# Shaping a nanobody against a PIN domain nuclease

The target is a PIN domain nuclease from Verrucomicrobiota.

Target sequence: MAPLIDTHVWIWWLSRLPRLSPKIISLLDEMPDRPFLSVASLWELSLLVEIGRVQLMPNAAAWLEQAIHPETVRLAQITRAVAVELFTFPKKFRRDPADRIIVATARALDLPLLTYDQGIRKSGLVKIWKPE

Starting nanobody, numbered sequentially along the chain: QVQLQESGGGLVQAGGSLRLSCAASGRTFSLRTTGWFRQAPGKEREFVAAVLLLTGDTYNADSVKGRFTISRDNAKNTVSLQMNSLKPEDTAVYYCAAKRGLNSPGTDYAYWGQGTQVTVSS

In silico complex, binder last:
């Protein structure tokens, strides 16, 4: 089953950064169904580039145009169902808005999430994607 | 699982033109970048040009800007390098290369052709 990927996995995958293992990069590259990506990740990326925490090669515009292409990812919108999911989190789950929308999207679509965020992974709030 | 085949090399006089082609076959889905490299005798292989296969955006090394144009034909799984105003310094083996990443256009190519000789005589 194709995962929902979070913002950092999306960047690491397409930019070939070593934080993502070669095995995972290959699985994502060869995934015919393409992974899902929340539109919240597009917003989060714009912020990361603006504050200088991410530099996209060869430039941000060219990178982004290919990175959101339908042949690369399946964009997931912030639907009514996603919005309803945002009200189901326990009060102790305190994450920034992008993380909350991404987790809510995975829950609304019944998708496993591919993330390396240990707080999210340990939360029990979302299925965690694992390679076979 | 991806094979690349160059064609179009040969001998040309300075000031002339050549058009190289690179045909991709095999498991070509999700290839995202195709590039050209060259290696002259006794020198390190150097980046020449690249094209982003989904958008058509192109990048050229400074040494060939204004003279070489890279282009794609995704329907035929081919990439071409139009080389104009050729100089003896352009003499090299030209290699086609491809990758699935969106990192720097000059790095981390996974698939390589066998190369085609371009010789520019004065």
């Amino acid at each position: 089953m194709a995962p929902l990927i979070d913002t950092h996995v999306w960047i690491w995958w397409l930019s070939r950064l070593p934080r993502l293992s070669p095995k995972i990069i290959s699985l994502l590259d060869e995934m015919p169904d393409r992974p899902f990506l929340s539109v919240a990740s597009l917003w989060e990326l714009s912020l990361l580039v603006e504050i200088g925490r991410v530099q996209l090669m060869p430039n941000a515009a060219a990178w982004l145009e290919q990175a959101i292409h339908p042949e690369t990812v399946r964009l997931a919108q912030i639907t009514r169902a996603v919005a309803v999911e945002l009200f189901t989190f326990p009060k102790k789950f305190r994450r920034d808005p992008a993380d909350r929308i991404i987790v809510a999207t995975a829950r609304a679509l019944d998708l496993p999430l591919l993330t390396y965020d240990q707080g999210i992974r340990k939360s029990g709030l979302v299925k965690i994607w694992k390679p076979e | 699982q991806v094979q690349l085949q160059e064609s179009g090399g040969g001998l040309v006089q300075a000031g002339g033109s050549l058009r190289l082609s690179c045909a991709a076959s095999g498991r070509t889905f999700s290839l995202r970048t195709t590039g050209w490299f060259r290696q002259a005798p006794g020198k390190e292989r150097e980046f020449v040009a690249a094209v982003l296969l989904l958008t058509g955006d192109t990048y050229n090394a400074d040494s060939v800007k204004g003279r070489f144009t890279i282009s794609r034909d995704n329907a035929k799984n081919t990439v071409s390098l139009q080389m104009n105003s050729l100089k003896p310094e352009d003499t090299a083996v030209y290699y086609c290369a491809a990758k699935r990443g969106l990192n720097s256009p000059g790095t981390d190519y996974a698939y390589w052709g066998q190369g085609t000789q371009v010789t520019v005589s004065s």

All structures and binding changes here are computed predictions, not measurements.

## Step 1: R32H+P105V

Would passing over R32H+P105V mean missing a better binder? Prediction: No, binding declines sharply.

In the starting design, our first reference, R32 in CDR1 rests against target L14 and T72 and makes a backbone hydrogen bond to target Q66. P105 in CDR3 has no stable contact. The variant cannot be placed reliably on the target. Losing arginine's reach is a plausible cause, but neither replacement is tested alone.

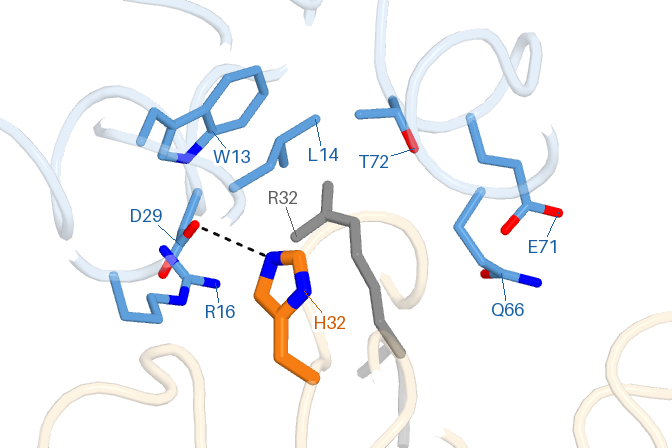
R32H near target L14, Q66 and T72, with the old side chain gray, the new one orange and target residues blue. The close-ups each come from a single predicted structure, whose polar contacts are dashed; the description keeps to bonds found in a majority of the models.

## Step 2: L102G

Is binding lower or higher after L102G? Prediction: Much lower.

L102 in CDR3 nestles among target L14, W63, Q66 and A67, and its backbone hydrogen-bonds to that of L14. Glycine removes the side chain, and no dependable binding position emerges. That suggests the leucine is a hydrophobic anchor.

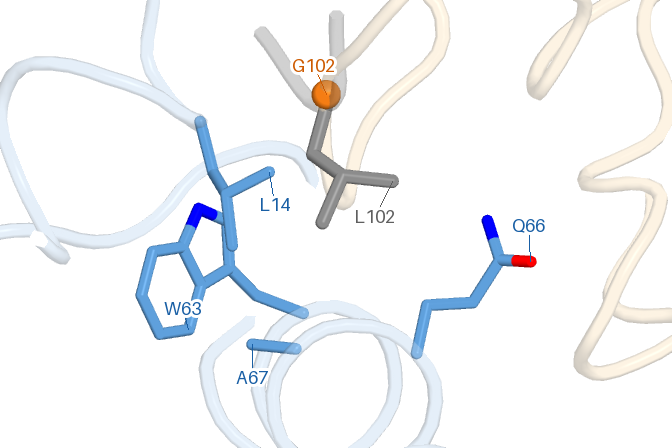
L102G overlaid on the reference pose, with target L14, W63, Q66 and A67.

## Step 3: L102V

Would L102V be worth keeping? Prediction: No, binding falls steeply.

Valine keeps this CDR3 position hydrophobic, yet the complex is again uncertain. Being shorter and branched nearer the backbone, it probably cannot fill the space leucine occupies between target L14 and W63.

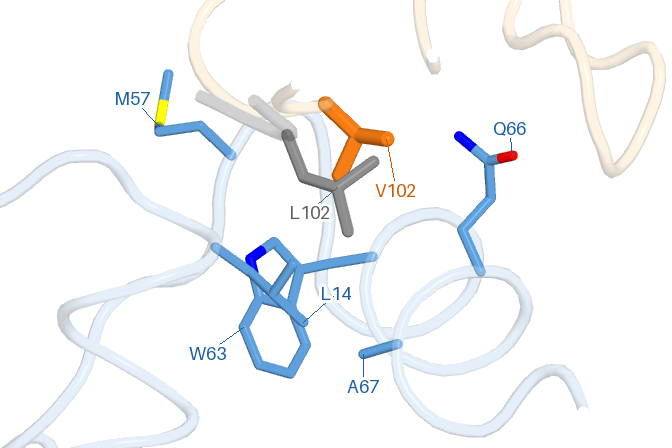
L102V overlaid on the reference pose, with target L14, M57, W63, Q66 and A67.

## Step 4: F29S+S30G

Which way does binding move with F29S+S30G? Prediction: Upward, and this variant becomes the reference.

In CDR1, binder F29 lies against target E30, and binder S30 hydrogen-bonds to the backbone of target D29. Their smaller successors give up those contacts and only graze target E71. Removing an aromatic ring from an acidic patch may help, as may glycine's flexibility, but the contacts alone do not explain the gain.

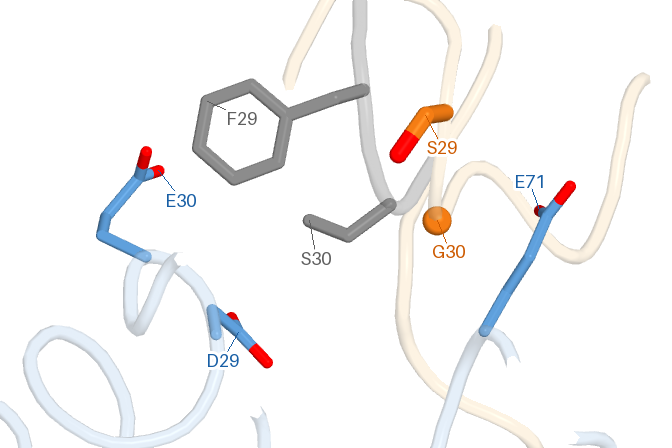
F29S+S30G with target D29, E30 and E71.

## Step 5: L54H

Does L54H represent an improvement in binding? Prediction: Yes, and it joins the reference.

Like the leucine before it, H54 in CDR2 sits against target Q66 and H69 and makes a backbone hydrogen bond to Q66. With the contacts unchanged, one inference is that a polar ring suits these polar neighbors better than a hydrocarbon does.

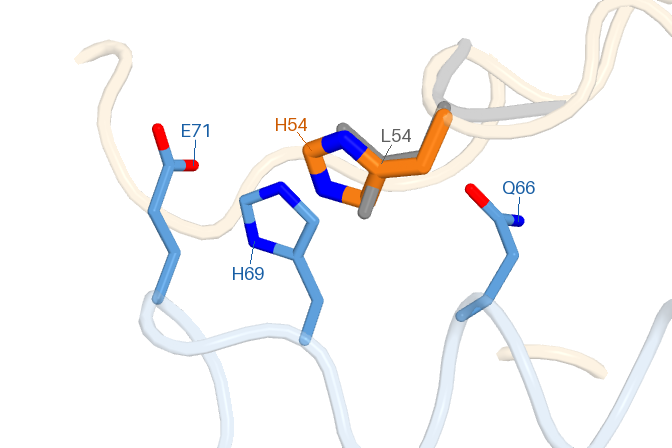
L54H with target Q66, H69 and E71.

## Step 6: G101Q

Would G101Q move this binder backward or forward? Prediction: Backward, as binding worsens.

G101 in CDR3 only brushes target L14 and R16. Glutamine leans on R16, and binder P105 gains contact with target P58. However, binder R32 loses its packing against target L14, and binder R32 and H54 both lose their backbone hydrogen bonds to target Q66. The added side chain seems to displace more valuable contacts.

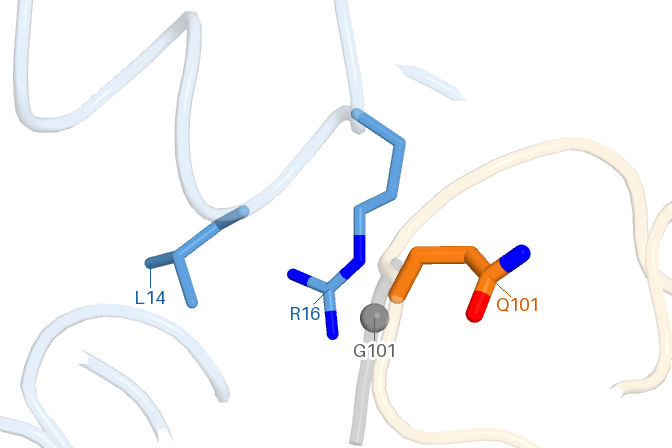
G101Q with target L14 and R16.

## Step 7: G101L

Would skipping G101L mean overlooking a better binder? Prediction: No, binding is far weaker.

Leucine also settles against target R16, which glycine hardly reaches. Binder R32 again loses its packing with target L14 and its bond to target Q66, while binder N103 parts from target S15. Polar and hydrophobic side chains both cost contacts here, which points to a shortage of room.

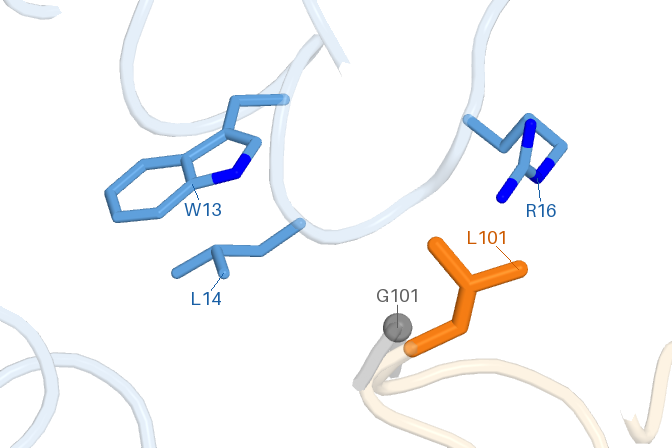
G101L with target W13, L14 and R16.

## Step 8: R32Y+L102F

Does R32Y+L102F leave binding higher or lower? Prediction: Far lower.

In the reference, binder R32 and L102 both engage target L14 and Q66, and R32 now also hydrogen-bonds to target T72. With aromatic rings at both positions, no trustworthy pose is found. The rings may be too bulky, though their separate effects are unknown.

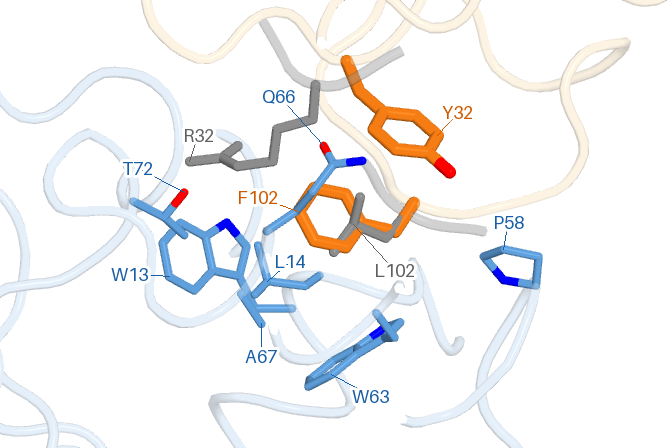
R32Y+L102F with target L14, W63, Q66 and T72.

## Step 9: L52Y+D57N

Is L52Y+D57N worth adopting? Prediction: No, binding declines.

In CDR2, tyrosine keeps L52's contact with target P58 and adds target Q66. Binder D57 only skims target P58 and A62, whereas asparagine rests against P58. These added contacts do not explain the decline.

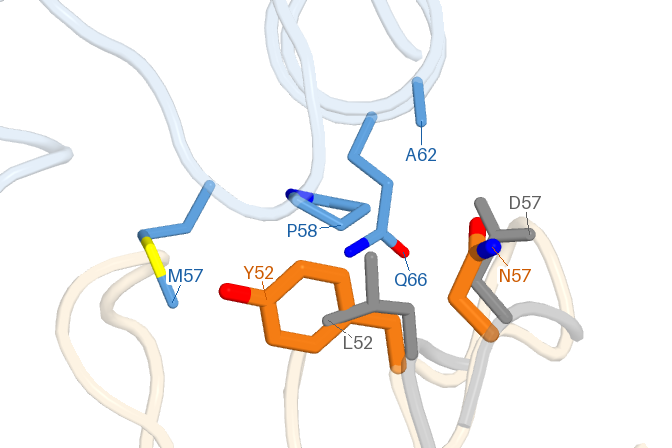
L52Y+D57N with target M57, P58, A62 and Q66.

## Step 10: G101P

In which direction does G101P shift binding? Prediction: Steeply downward.

Glycine's light touch on target L14 and R16 gives way to an uncertain complex. Proline both adds bulk and restricts the backbone. Together with the glutamine and leucine results, this suggests CDR3 needs glycine's small size or flexibility beside L102.

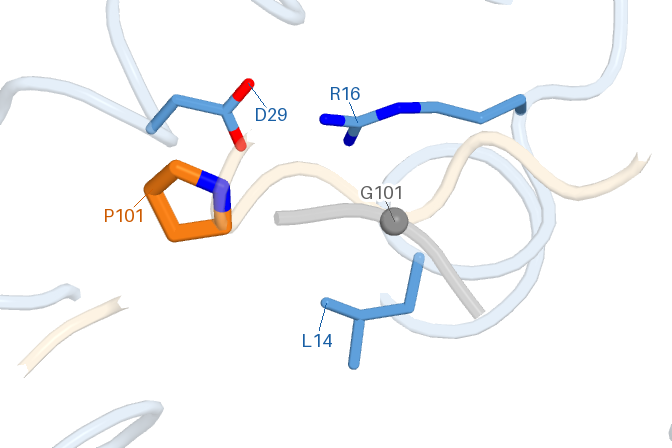
G101P overlaid on the reference pose, with target L14, R16 and D29.

## Step 11: L52Y

Does L52Y alone improve binding? Prediction: No, it is a regression.

Tyrosine again touches target Q66 as well as P58, but here binder R32 loses its backbone hydrogen bond to Q66. The larger ring may crowd that area. It is unfavorable even without D57N.

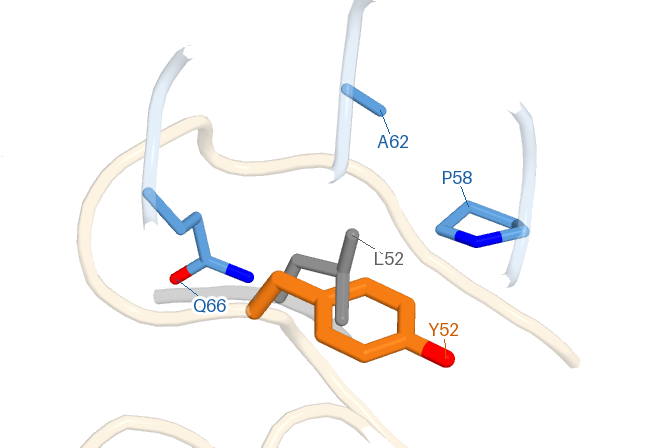
L52Y with target P58, A62 and Q66.

## Step 12: D108W

Would D108W be a setback or an advance? Prediction: A large setback for binding.

D108 in CDR3 makes only marginal contact with target R16, yet with tryptophan the nanobody has no reliable placement. A negative charge near that arginine may help, or the big ring may disturb the loop. The contacts do not settle it.

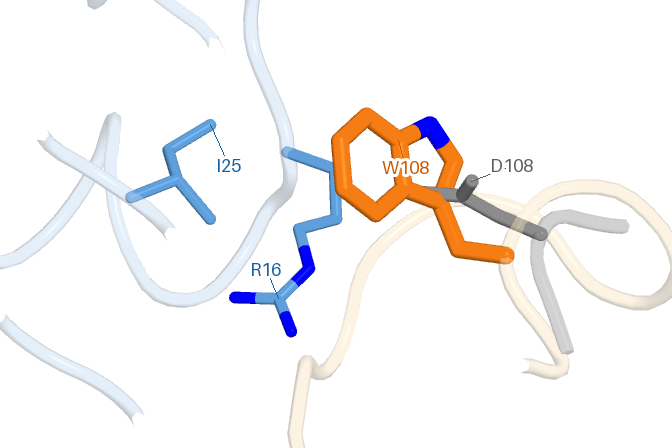
D108W overlaid on the reference pose, with target R16 and I25.

## Step 13: T55A

Would leaving out T55A mean missing a better binder? Prediction: Yes, binding improves, and T55A enters the reference.

Alanine in CDR2 keeps threonine's contacts with the target helix at A62, E65 and Q66, and adds a backbone hydrogen bond to Q66. Binder H54 also gains a hydrogen bond to target H69, although binder N103 loses contact with target S15. The smaller side chain probably lets the loop sit more snugly against the helix.

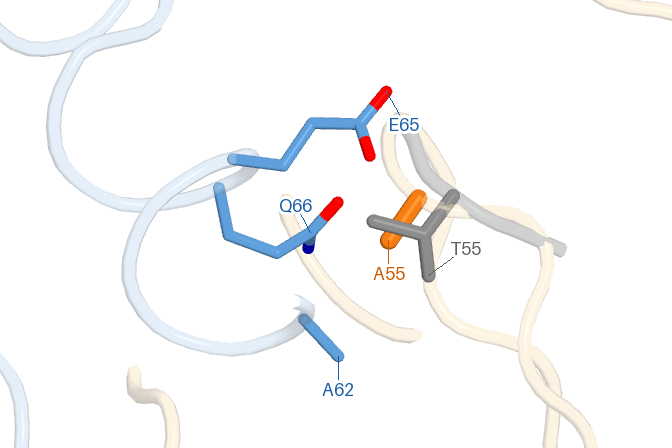
T55A with target A62, E65 and Q66.

## Step 14: S104N

Is binding weaker or stronger after S104N? Prediction: Neither; it is essentially the same, so the reference stands.

Serine and asparagine both make only glancing contact with target M57. Exchanging small polar side chains at this CDR3 position appears to matter little.

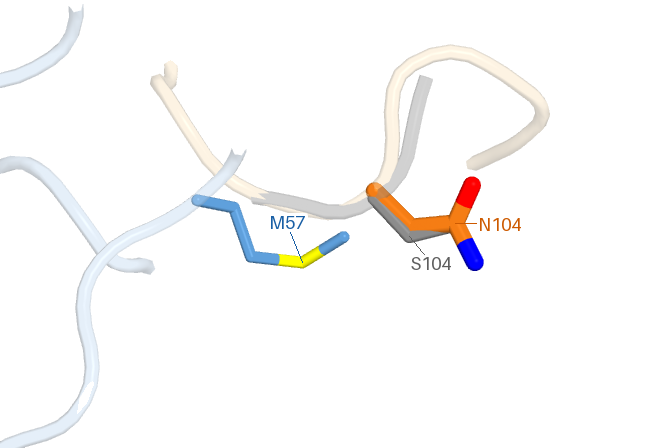
S104N with target M57.

## Step 15: P105T

Would P105T earn its place in the design? Prediction: No, binding weakens.

P105 in CDR3 lightly touches target M57. Threonine holds no consistent contact, and binder L52 loses the packing against target Q66 that it has in the current reference. Proline may serve mainly to hold the loop's shape.

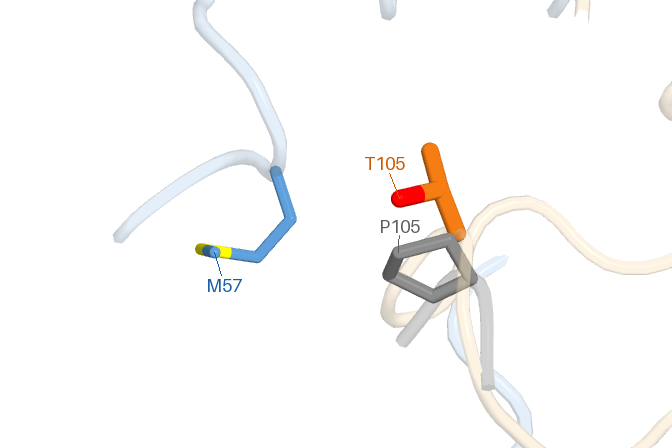
P105T with target M57.

## Step 16: L52I+L53R

Which direction does binding take with L52I+L53R? Prediction: Downward.

In CDR2, isoleucine preserves L52's contacts with target P58 and Q66. Where binder L53 scarcely meets Q66, arginine makes a backbone hydrogen bond to it and a salt bridge with target E71. Binder D57 also gains a hydrogen bond to target N59. But binder A55 loses its hold on target E65 and Q66, which may outweigh those gains. Neither replacement can be singled out.

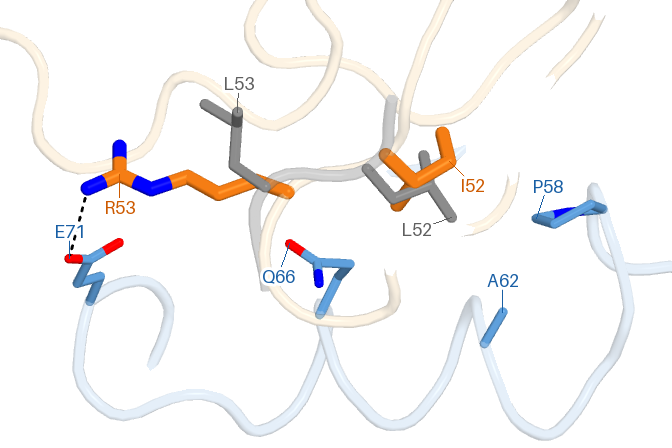
L52I+L53R with target P58, A62, Q66 and E71.

## Step 17: N103R

Is N103R an improvement in binding? Prediction: No, binding gets worse.

Arginine keeps this CDR3 position against target R16 and adds a hydrogen bond to its backbone, while binder L52 loses contact with target Q66. Bringing two positive side chains together may cost more than the bond returns.

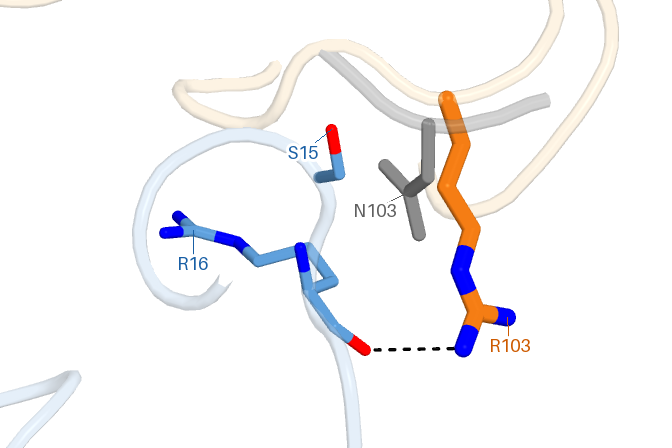
N103R with target S15 and R16.

## Step 18: H54T+D108Q

Would H54T+D108Q take the binder forward or backward? Prediction: Backward, with much weaker binding.

The nanobody adopts a different pose. Binder H54's packing and hydrogen bonds with target Q66 and H69 disappear, leaving threonine just grazing target P32. In CDR3, glutamine loses D108's faint contact with target R16. Losing the histidine looks the likelier cause, but both replacements may contribute.

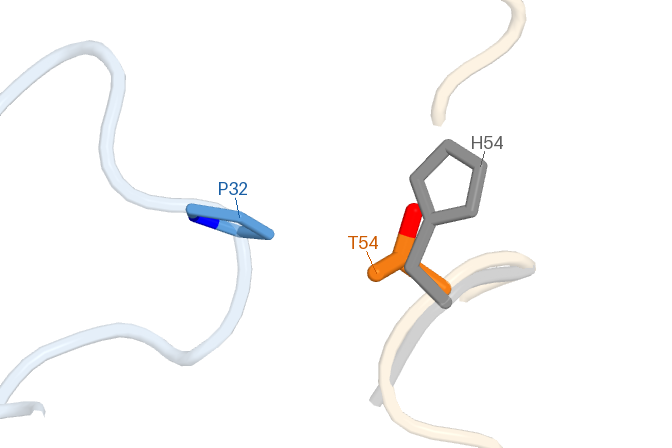
H54T near target P32, with the reference binder overlaid on the new pose.

## What this target wants from a binder

The best design carries F29S+S30G+L54H+T55A. It is predicted to bind far better than the start, with a confidently modelled interface.

Final sequence: QVQLQESGGGLVQAGGSLRLSCAASGRTSGLRTTGWFRQAPGKEREFVAAVLLHAGDTYNADSVKGRFTISRDNAKNTVSLQMNSLKPEDTAVYYCAAKRGLNSPGTDYAYWGQGTQVTVSS

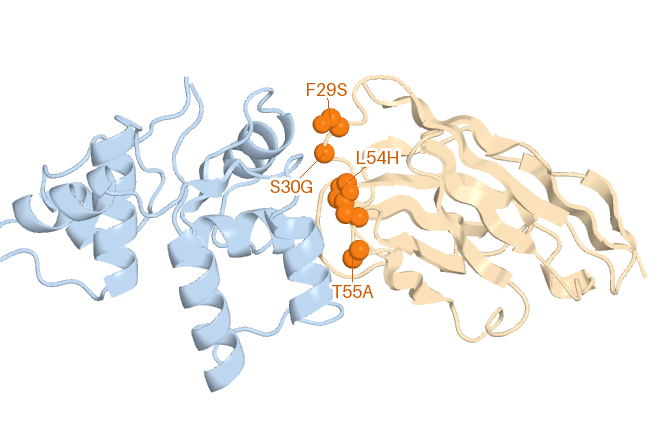
The final complex, with the target pale blue, the binder pale orange and side chains that differ from the start as orange spheres.

The predictions favor a binder whose three loops converge on target Q66. In CDR3, they favor leucine at 102 against target L14 and W63, flanked by glycine at 101 and a neutral asparagine at 103 beside target R16. Binder P105 and D108 seem worth preserving despite their sparse contacts.

In CDR1, they favor keeping the long R32, which reaches target L14 and T72, though it is only replaced in pairs. Small residues at binder positions 29 and 30 are favored together, and G30 ends up making a backbone hydrogen bond to target E71. In CDR2, the preference is for leucine at 52 against target P58, a hydrogen-bonding histidine at 54 beside target H69, and a small alanine at 55 against the helix.

The predictions argue against shrinking binder L102, adding bulk at binder positions 52, 101 or 108, and putting a positive charge at 103. They also discourage gaining new contacts at the expense of existing ones around target Q66.